# Side-chain recognition in a minibinder for a DUF4168 protein

The target is a DUF4168 domain-containing protein from Salinisphaera.

Target sequence: MALAAIAFSATTANAQGAAAGGADQQEAQQLMQQYRQKASRLQQIHKETIEANPELATQQEEFEKKVRQAVEDEGYDVEQGQQRVQELAQKMQSGDLDQSERKAVMQDFQAERQEMTQARNKVMQKPEIQSAGQQLQEDTLAAMKKQNSNTQDLLDEMDSLRSELQSKMPQSGQAPAPGQSPGSG

Starting minibinder: NNKKYISYGFFFMFAPPTHRELELSLGKVEALLKGVTDPEEIKEIAIDLVYKEAIKKEKEAEEELEEEEE

Backbone model:
């Protein structure tokens, strides 16, 4: 399962504040930076792979259509959802919101995320989606390995980093201990 | 009849474009709610949020598969 999330994160933004906390937080930030760096390399390989393999690009597009149709069959209007989130971002960027308006935006954001997540979870359980998605995953990984011989090493390294990150990150569904804060953002 | 799972990171990669952009846009709104104003920083934080969630979800999914196989 070394298929890492394709992430474009830069740790520079997360490290601009003074690092608070103990060694575990610093280790997790360093591991995340390494993970993001390797994920970025893997994403570049993926981009090159798709550009070199039109049939894989088509397979990816067909999977996207299948997922979109399934999500809409579950009652979630993807286009309308995107528009609502864009409106929330616009309100926040205009900068003239008072505290009550900011709270309303937070509530709308949470509601939209909840609706999207529920629809996605139902869709991902459908056998036809799982089958098509797994085939696309297998075909994409095979093509990436042919495209760049470093692909397997990157996948292995990311799997190791993911495991270390998971051991250092809170993973419970329970709230953190009282008095702890997630640090300044 | 084993169910295969799709990596949450792989799903992010291959979700419909508007779904992927919706996830990132939700992250951008979250960064704005925290008071971040630099556009580059907002984008990086949004990506980071989606990524951390994917790491957690992949562990949960792998543990479920291992339990079914055992």
């Amino acid at each position: 399962m070394a298929l890492a999330a394709i992430a474009f994160s830069a740790t520079t933004a997360n490290a601009q504040g003074a690092a608070a906390g103990g060694a575990d937080q610093q280790e997790a930030q360093q591991l995340m930076q390494q993970y993001r760096q390797k994920a970025s390399r893997l994403q570049q390989i993926h981009k090159e792979t798709i550009e070199a393999n039109p049939e894989l690009a088509t397979q990816q597009e067909e999977f996207e259509k299948k997922v979109r149709q399934a999500v809409e069959d579950e009652g979630y209007d993807v286009e309308q959802g995107q528009q609502r989130v864009q409106e929330l971002a616009q309100k926040m960027q205009s900068g003239d919101l008072d505290q009550s308006e900011r709270k309303a935006v937070m509530q709308d954001f949470q509601a939209e995320r909840q609706e999207m997540t529920q629809a996605r979870n139902k869709v991902m359980q459908k056998p036809e989606i799982q089958s098509a998605g797994q085939q696309l995953q297998e075909d994409t990984l095979a093509a990436m390995k042919k495209q760049n011989s470093n692909t397997q090493d990157l996948l292995d390294e990311m799997d190791s980093l993911r495991s270390e990150l998971q051991s250092k990150m809170p993973q419970s569904g329970q709230a953190p201990a009282p008095g702890q804060s997630p640090g300044s953002g | 009849n084993n169910k295969k799972y799709i990596s949450y990171g792989f799903f992010f990669m291959f979700a419909p474009p508007t779904h992927r952009e919706l996830e990132l846009s939700l992250g951008k709104v979250e960064a704005l709610l925290k008071g971040v104003t630099d556009p580059e920083e907002i984008k990086e934080i949004a990506i980071d949020l989606v990524y951390k969630e994917a790491i957690k979800k992949e562990k949960e999914a792998e543990e479920e598969l291992e339990e079914e196989e055992e």

All structures and binding effects described here are computed estimates, and none has been tested experimentally.

## Helix 3 and the end of helix 2

The first candidate changes binder Ile47 to Val and Glu58 to Trp, both in helix 3, and ranks far below the starting design, which remains the baseline. Ile47 has no steady target contact, while Glu58 forms a salt bridge with target Arg162. The variant cannot be placed reliably on the target, so neither replacement can be singled out.

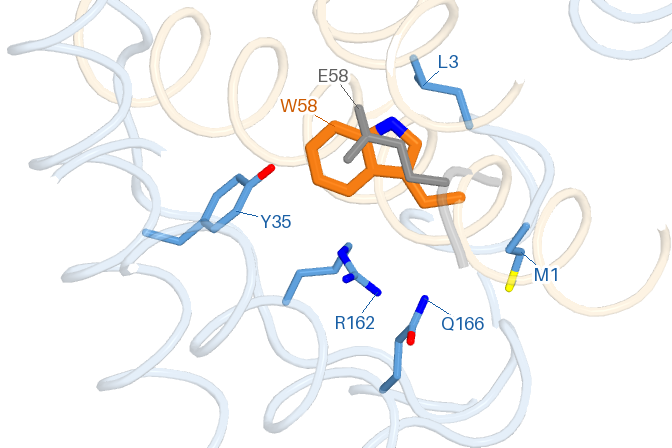
Glu58 to Trp near target Tyr35, Arg162 and Gln166, with the old side chain gray, the new one orange and target residues blue. In every panel, a dashed line is a polar contact in that particular model; the text goes by what most predictions agree on, which may be fewer bonds.

With Lys34 to Gln, in helix 2, computed binding goes up, and this candidate becomes the baseline. Neither side chain touches the target steadily. The binder shifts, however, and its Ile6 gains packing against target Ile129 and Gln130, plus a backbone hydrogen bond to Gln130. Any benefit from removing the charge appears to be indirect.

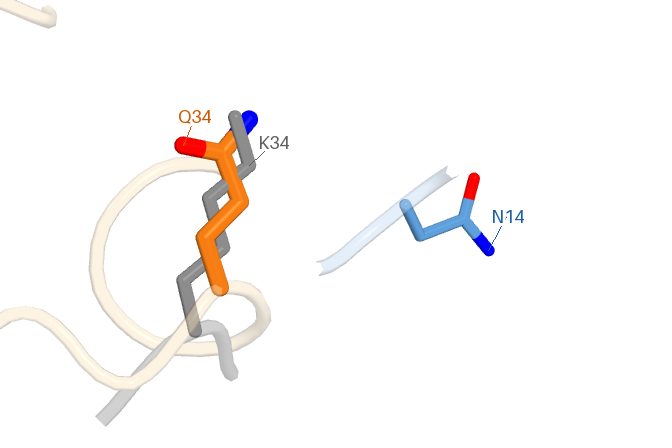
Lys34 to Gln, shown with target Asn14.

Combining Ser7 to Asn, Phe11 to Ser, Gln34 to Ile and Glu58 to Lys makes the modelled interface deteriorate sharply. In the baseline, Ser7 hydrogen-bonds through its backbone to target Gln137, Phe11 packs against target Phe63 and Met124, and the other positions contribute little contact. No dependable pose emerges. Losing the aromatic ring, or bringing lysine near target Arg162, could be responsible.

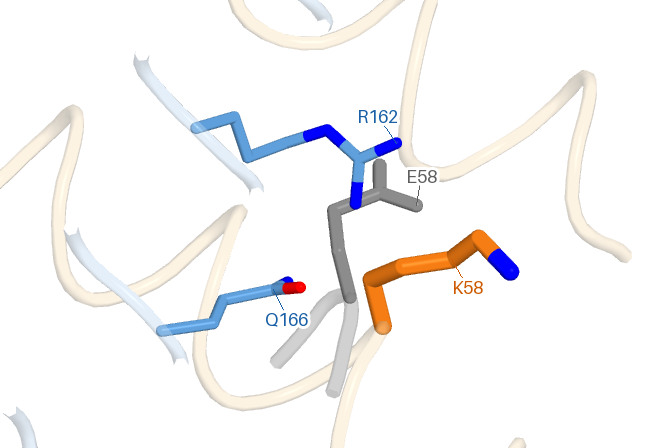
Glu58 to Lys, overlaid on the earlier pose beside target Arg162 and Gln166.

## Around target Arg120 and Gln137

A candidate carrying Glu23 to Trp in helix 2 and Asp48 to Glu in helix 3 ranks much lower. Glu23 normally lies against target Met116 and pairs with target Arg120, while Asp48 touches target Met32 and pairs with target Arg36. Tryptophan trades charge for bulk, whereas glutamate only lengthens an acid, but the binder's position is too uncertain to separate their effects.

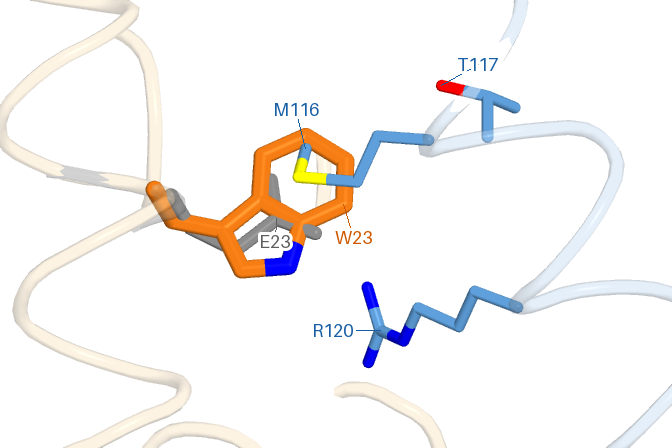
Glu23 to Trp beside target Met116, Thr117 and Arg120.

Computed binding goes down with Glu23 to Asn alone. The shorter, neutral amide only grazes target Met116 and loses the salt bridge to Arg120; binder Ile6 also gives up some of its contacts. Together with the tryptophan candidate, this suggests that position 23 needs an acid able to reach the arginine.

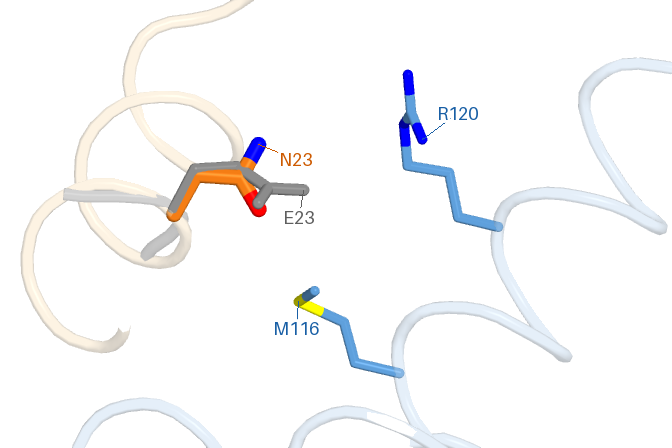
Phe10's neighbouring helix is omitted here

Changing Phe10 to Ser in helix 1 causes a large drop in computed binding. The phenyl ring rests on target Gln137 and Thr140, whereas serine scarcely reaches Gln137. The binder shifts, and its Ile6 leaves target Ile129 and Gln130. The ring's broad nonpolar surface probably helps seat this whole end of the binder.

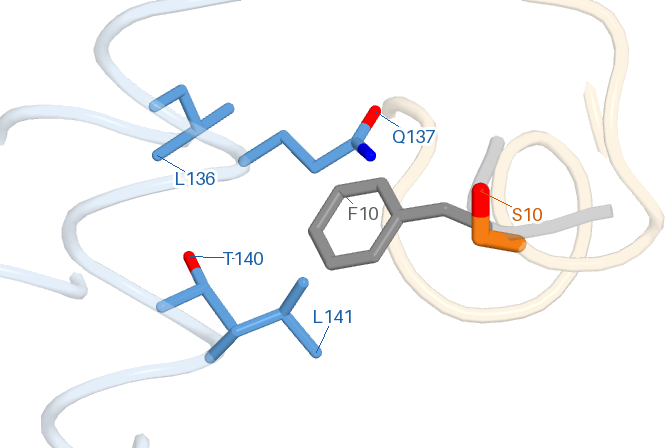
Phe10 to Ser among target Leu136, Gln137, Thr140 and Leu141.

## The N-terminal segment and the helices beyond it

Tyr5 to Leu, in the N-terminal loop, together with Glu62 to Asp in helix 3, leaves the ranking essentially unchanged, and the baseline stays. Leucine packs against target Gln125 and Gln130, where tyrosine only brushes Gln130 and Gln134. The shorter aspartate loses Glu62's salt bridge to target Arg162. Gain and loss may cancel, or both may matter little.

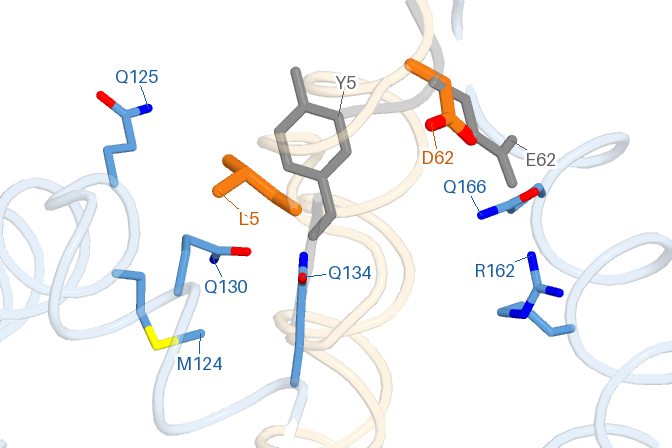
Tyr5 to Leu and Glu62 to Asp, with target Gln125, Gln130, Gln134 and Arg162.

When Tyr5 to Trp accompanies Leu32 to Tyr, the modelled interface deteriorates severely. Tyr5 is only lightly engaged, but Leu32, in helix 2, fits against target Ala89, Met92 and Gln93. A larger ring might crowd that site, although the model settles on no convincing arrangement and the tryptophan could also contribute.

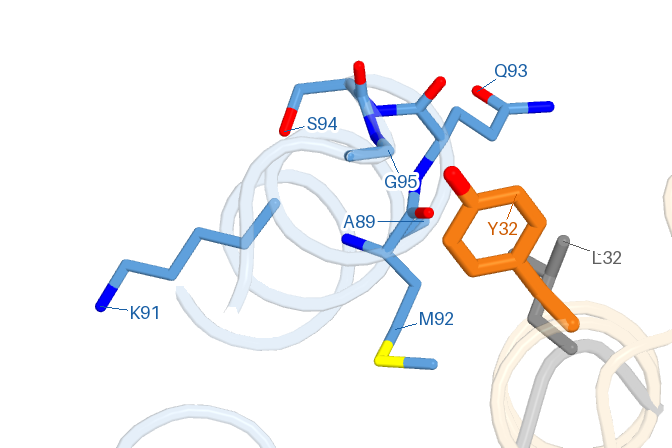
Leu32 to Tyr, superimposed on the earlier pose near target Ala89, Met92 and Gln93.

The next candidate, Gly9 to Thr with Pro16 to Ser, ranks far higher and becomes the baseline. In helix 1, threonine hydrogen-bonds to target Tyr35, where glycine has no steady contact. In the following loop, serine exchanges proline's packing on target Glu64 for light contact with Glu64 and Val67. Binder Tyr8 and the Phe14 backbone also gain hydrogen bonds, to target Asn121 and Gln60 respectively. The added hydroxyl at position 9 and a freer loop may both help seat helix 1.

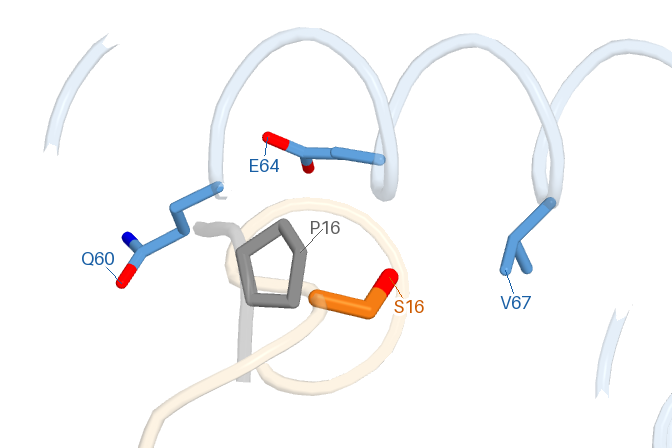
Pro16 to Ser near target Gln60, Glu64 and Val67.

Computed binding falls steeply for Phe10 to Gln, Ser16 to Asn, Val29 to Phe and Glu58 to Gln together, and no trustworthy pose remains. In the baseline, Ser16 makes only light contact and Glu58 pairs with target Arg162. Another polar substitute for Phe10 is a plausible cause. So is crowding in helix 2, where compact Val29 sits against target Leu88, Ala89 and Phe109.

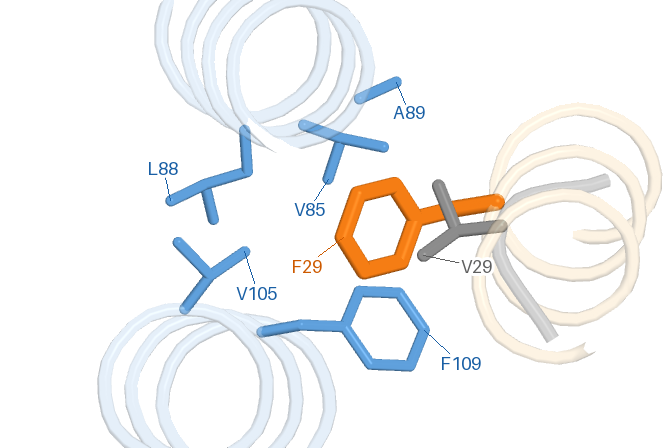
Val29 to Phe among target Val85, Leu88, Ala89 and Phe109.

## The helix 2 face along target Met92 and Phe109

Leu33 to Ile makes no appreciable difference to computed binding and is not carried forward. Isoleucine keeps the packing on target Met92, Met106 and Phe109, loses Val105, and adds a backbone hydrogen bond to target Arg102. This hydrophobic patch seems to accept either branching pattern.

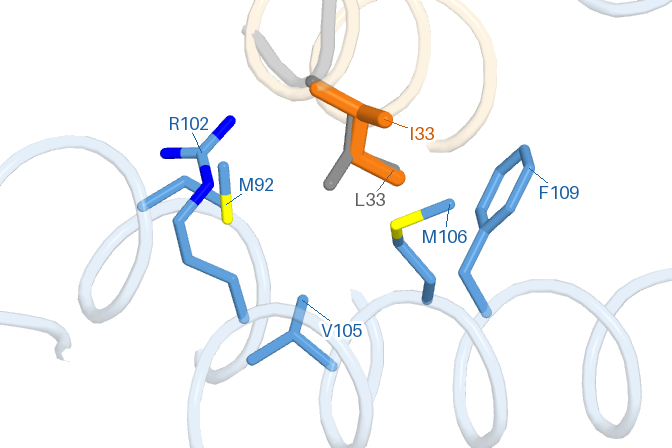
Leu33 to Ile with target Met92, Arg102, Val105, Met106 and Phe109.

The modelled interface deteriorates with Phe12 to Asn, Phe14 to Val, Leu26 to Glu and Glu44 to Ala. In helix 1, Asn12 loses the packing on target Arg120, and Val14 keeps target His46 but loses Leu42, Gln43 and Met144. Ala44 gives up a salt bridge to target Arg36. As the binder shifts, position 26 leaves target Val85 and Phe109, and its new acid bonds with Thr117 and Arg120. These polar contacts apparently fail to repay the combined losses.

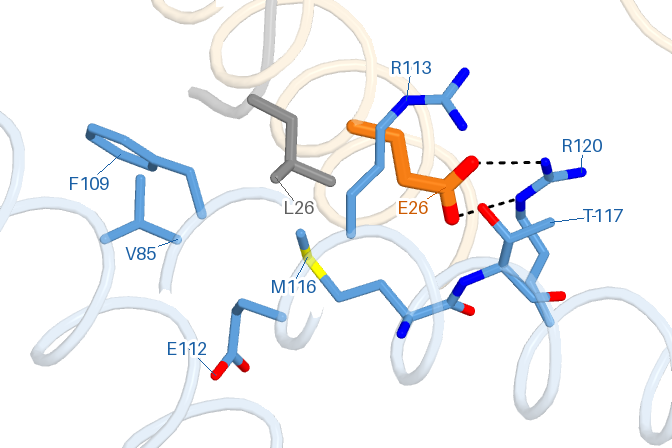
Leu26 to Glu with target Val85, Phe109, Thr117 and Arg120.

Pairing Leu32 to Ala with Lys56 to Arg gives a candidate that ranks lower. Alanine still touches target Met92 but no longer reaches Ala89 or Gln93. Position 56, in helix 3, barely meets the target with either basic residue, so the lost leucine packing is the likelier explanation.

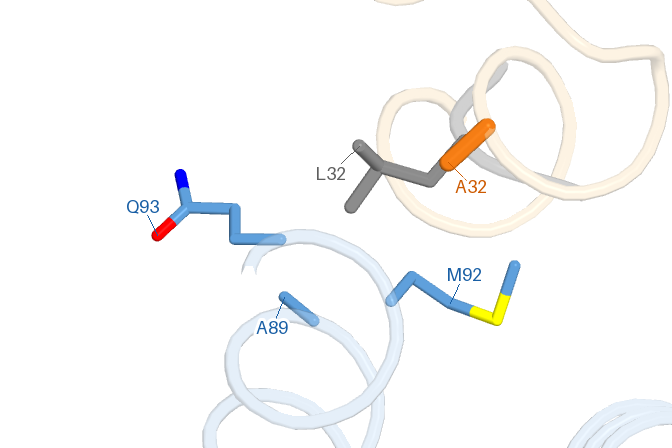
Leu32 to Ala beside target Ala89, Met92 and Gln93.

With Tyr5 to His, Tyr8 to Leu, Phe10 to Thr and Leu33 to Tyr, computed binding goes down. His5 has no steady partner, and Leu8 trades the hydrogen bond to target Asn121 and packing on Met124 for contact with Gln137. Thr10 leaves target Leu136, Gln137 and Thr140, while Tyr33 keeps target Met92 and Met106 but loses Val105 and Phe109. The pose shifts, consistent with a need for Phe10, though any of the replacements may contribute.

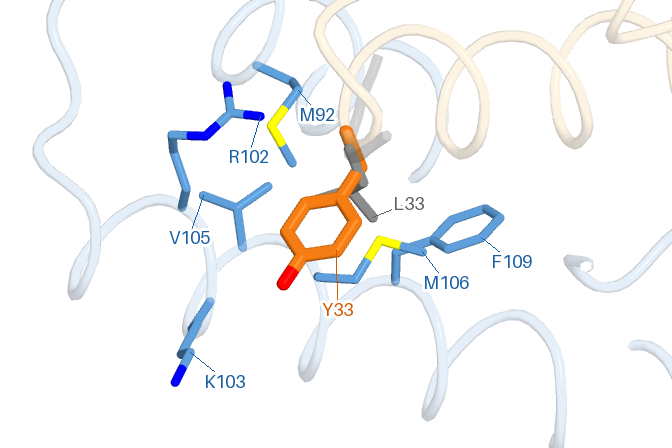
Leu33 to Tyr near target Met92, Val105, Met106 and Phe109.

## Contacts with target Glu64, Arg36 and Gln130

A candidate with Pro17 to Glu, Arg20 to Met, Asp48 to Pro and Glu58 to Asp ranks level with the baseline and is not adopted. Early in helix 2, Glu17 loosens the contact with target Glu64, and position 20 still only skims target Gln43. Pro48 packs on target Met32 and Arg36 without the salt bridge, and Asp58 loses target Arg162. Both ion pairs look dispensable here, although new hydrogen bonds from binder Ser16 and His19 may compensate.

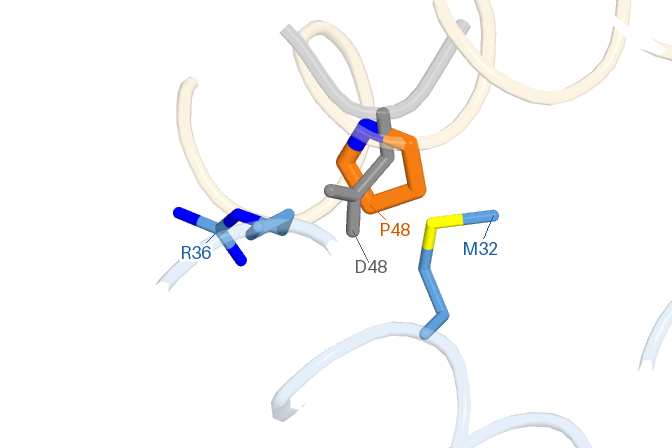
Asp48 to Pro beside target Met32 and Arg36.

The modelled interface improves with Ile6 to Phe, Thr18 to Ser, Ile45 to Leu and Glu58 to Asp, and all are carried forward. In the N-terminal loop, Phe6 retains isoleucine's contacts with target Phe63, Met124 and Gly133 and extends its packing across Gln130, Gln134 and Gln137. Ser18 keeps its hydrogen bonds to target Glu64 but loses Arg68 and Val78. Neither Leu45 nor Asp58 contacts the target steadily. The broader ring is the most plausible source of the gain, though no candidate isolates it.

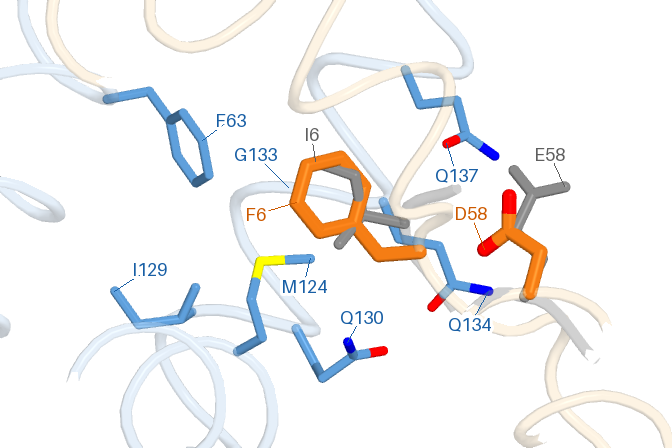
Ile6 to Phe and Glu58 to Asp, with target Phe63, Met124, Gln130, Gly133, Gln134 and Gln137.

## The interface as a whole

This last candidate is the best overall, ranking far above the start with a confidently predicted interface. It carries Phe6, Thr9, Ser16, Ser18, Gln34, Leu45 and Asp58.

Final sequence: NNKKYFSYTFFFMFASPSHRELELSLGKVEALLQGVTDPEEIKELAIDLVYKEAIKKDKEAEEELEEEEE

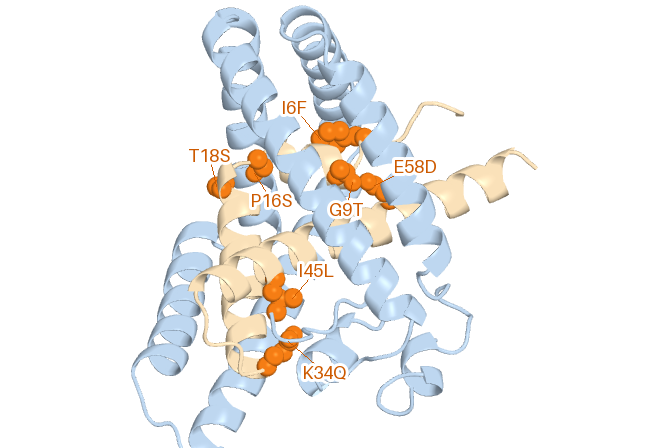
The final complex, with the target pale blue, the binder pale orange and side chains that differ from the start as orange spheres.

The predictions favor aromatic residues in and just before binder helix 1: Phe6 against target Phe63 and Met124, Phe10 against Leu136, Gln137 and Thr140, Phe11 against Met124, and Phe14 against Leu42 and His46. Phe10 has the most direct support. Thr9 and Ser16 are favored as a pair, although Thr9's bond to target Tyr35 is not a steady feature of the final model.

Along helix 2, the models favor aliphatic side chains facing the target surface from Val85 to Phe109: leucine at 26 and 32, valine at 29, and leucine or isoleucine at 33. They also favor Glu23 paired with target Arg120, and glutamine over lysine at 34. The helix 3 salt bridges seem more negotiable.

The predictions argue against small or polar residues at binder position 10 and against losing the acid at 23. More tentatively, since these replacements occur only in combinations, they discourage shrinking Phe11, Phe14 or Leu32 and putting aromatic rings at 29, 32 or 33.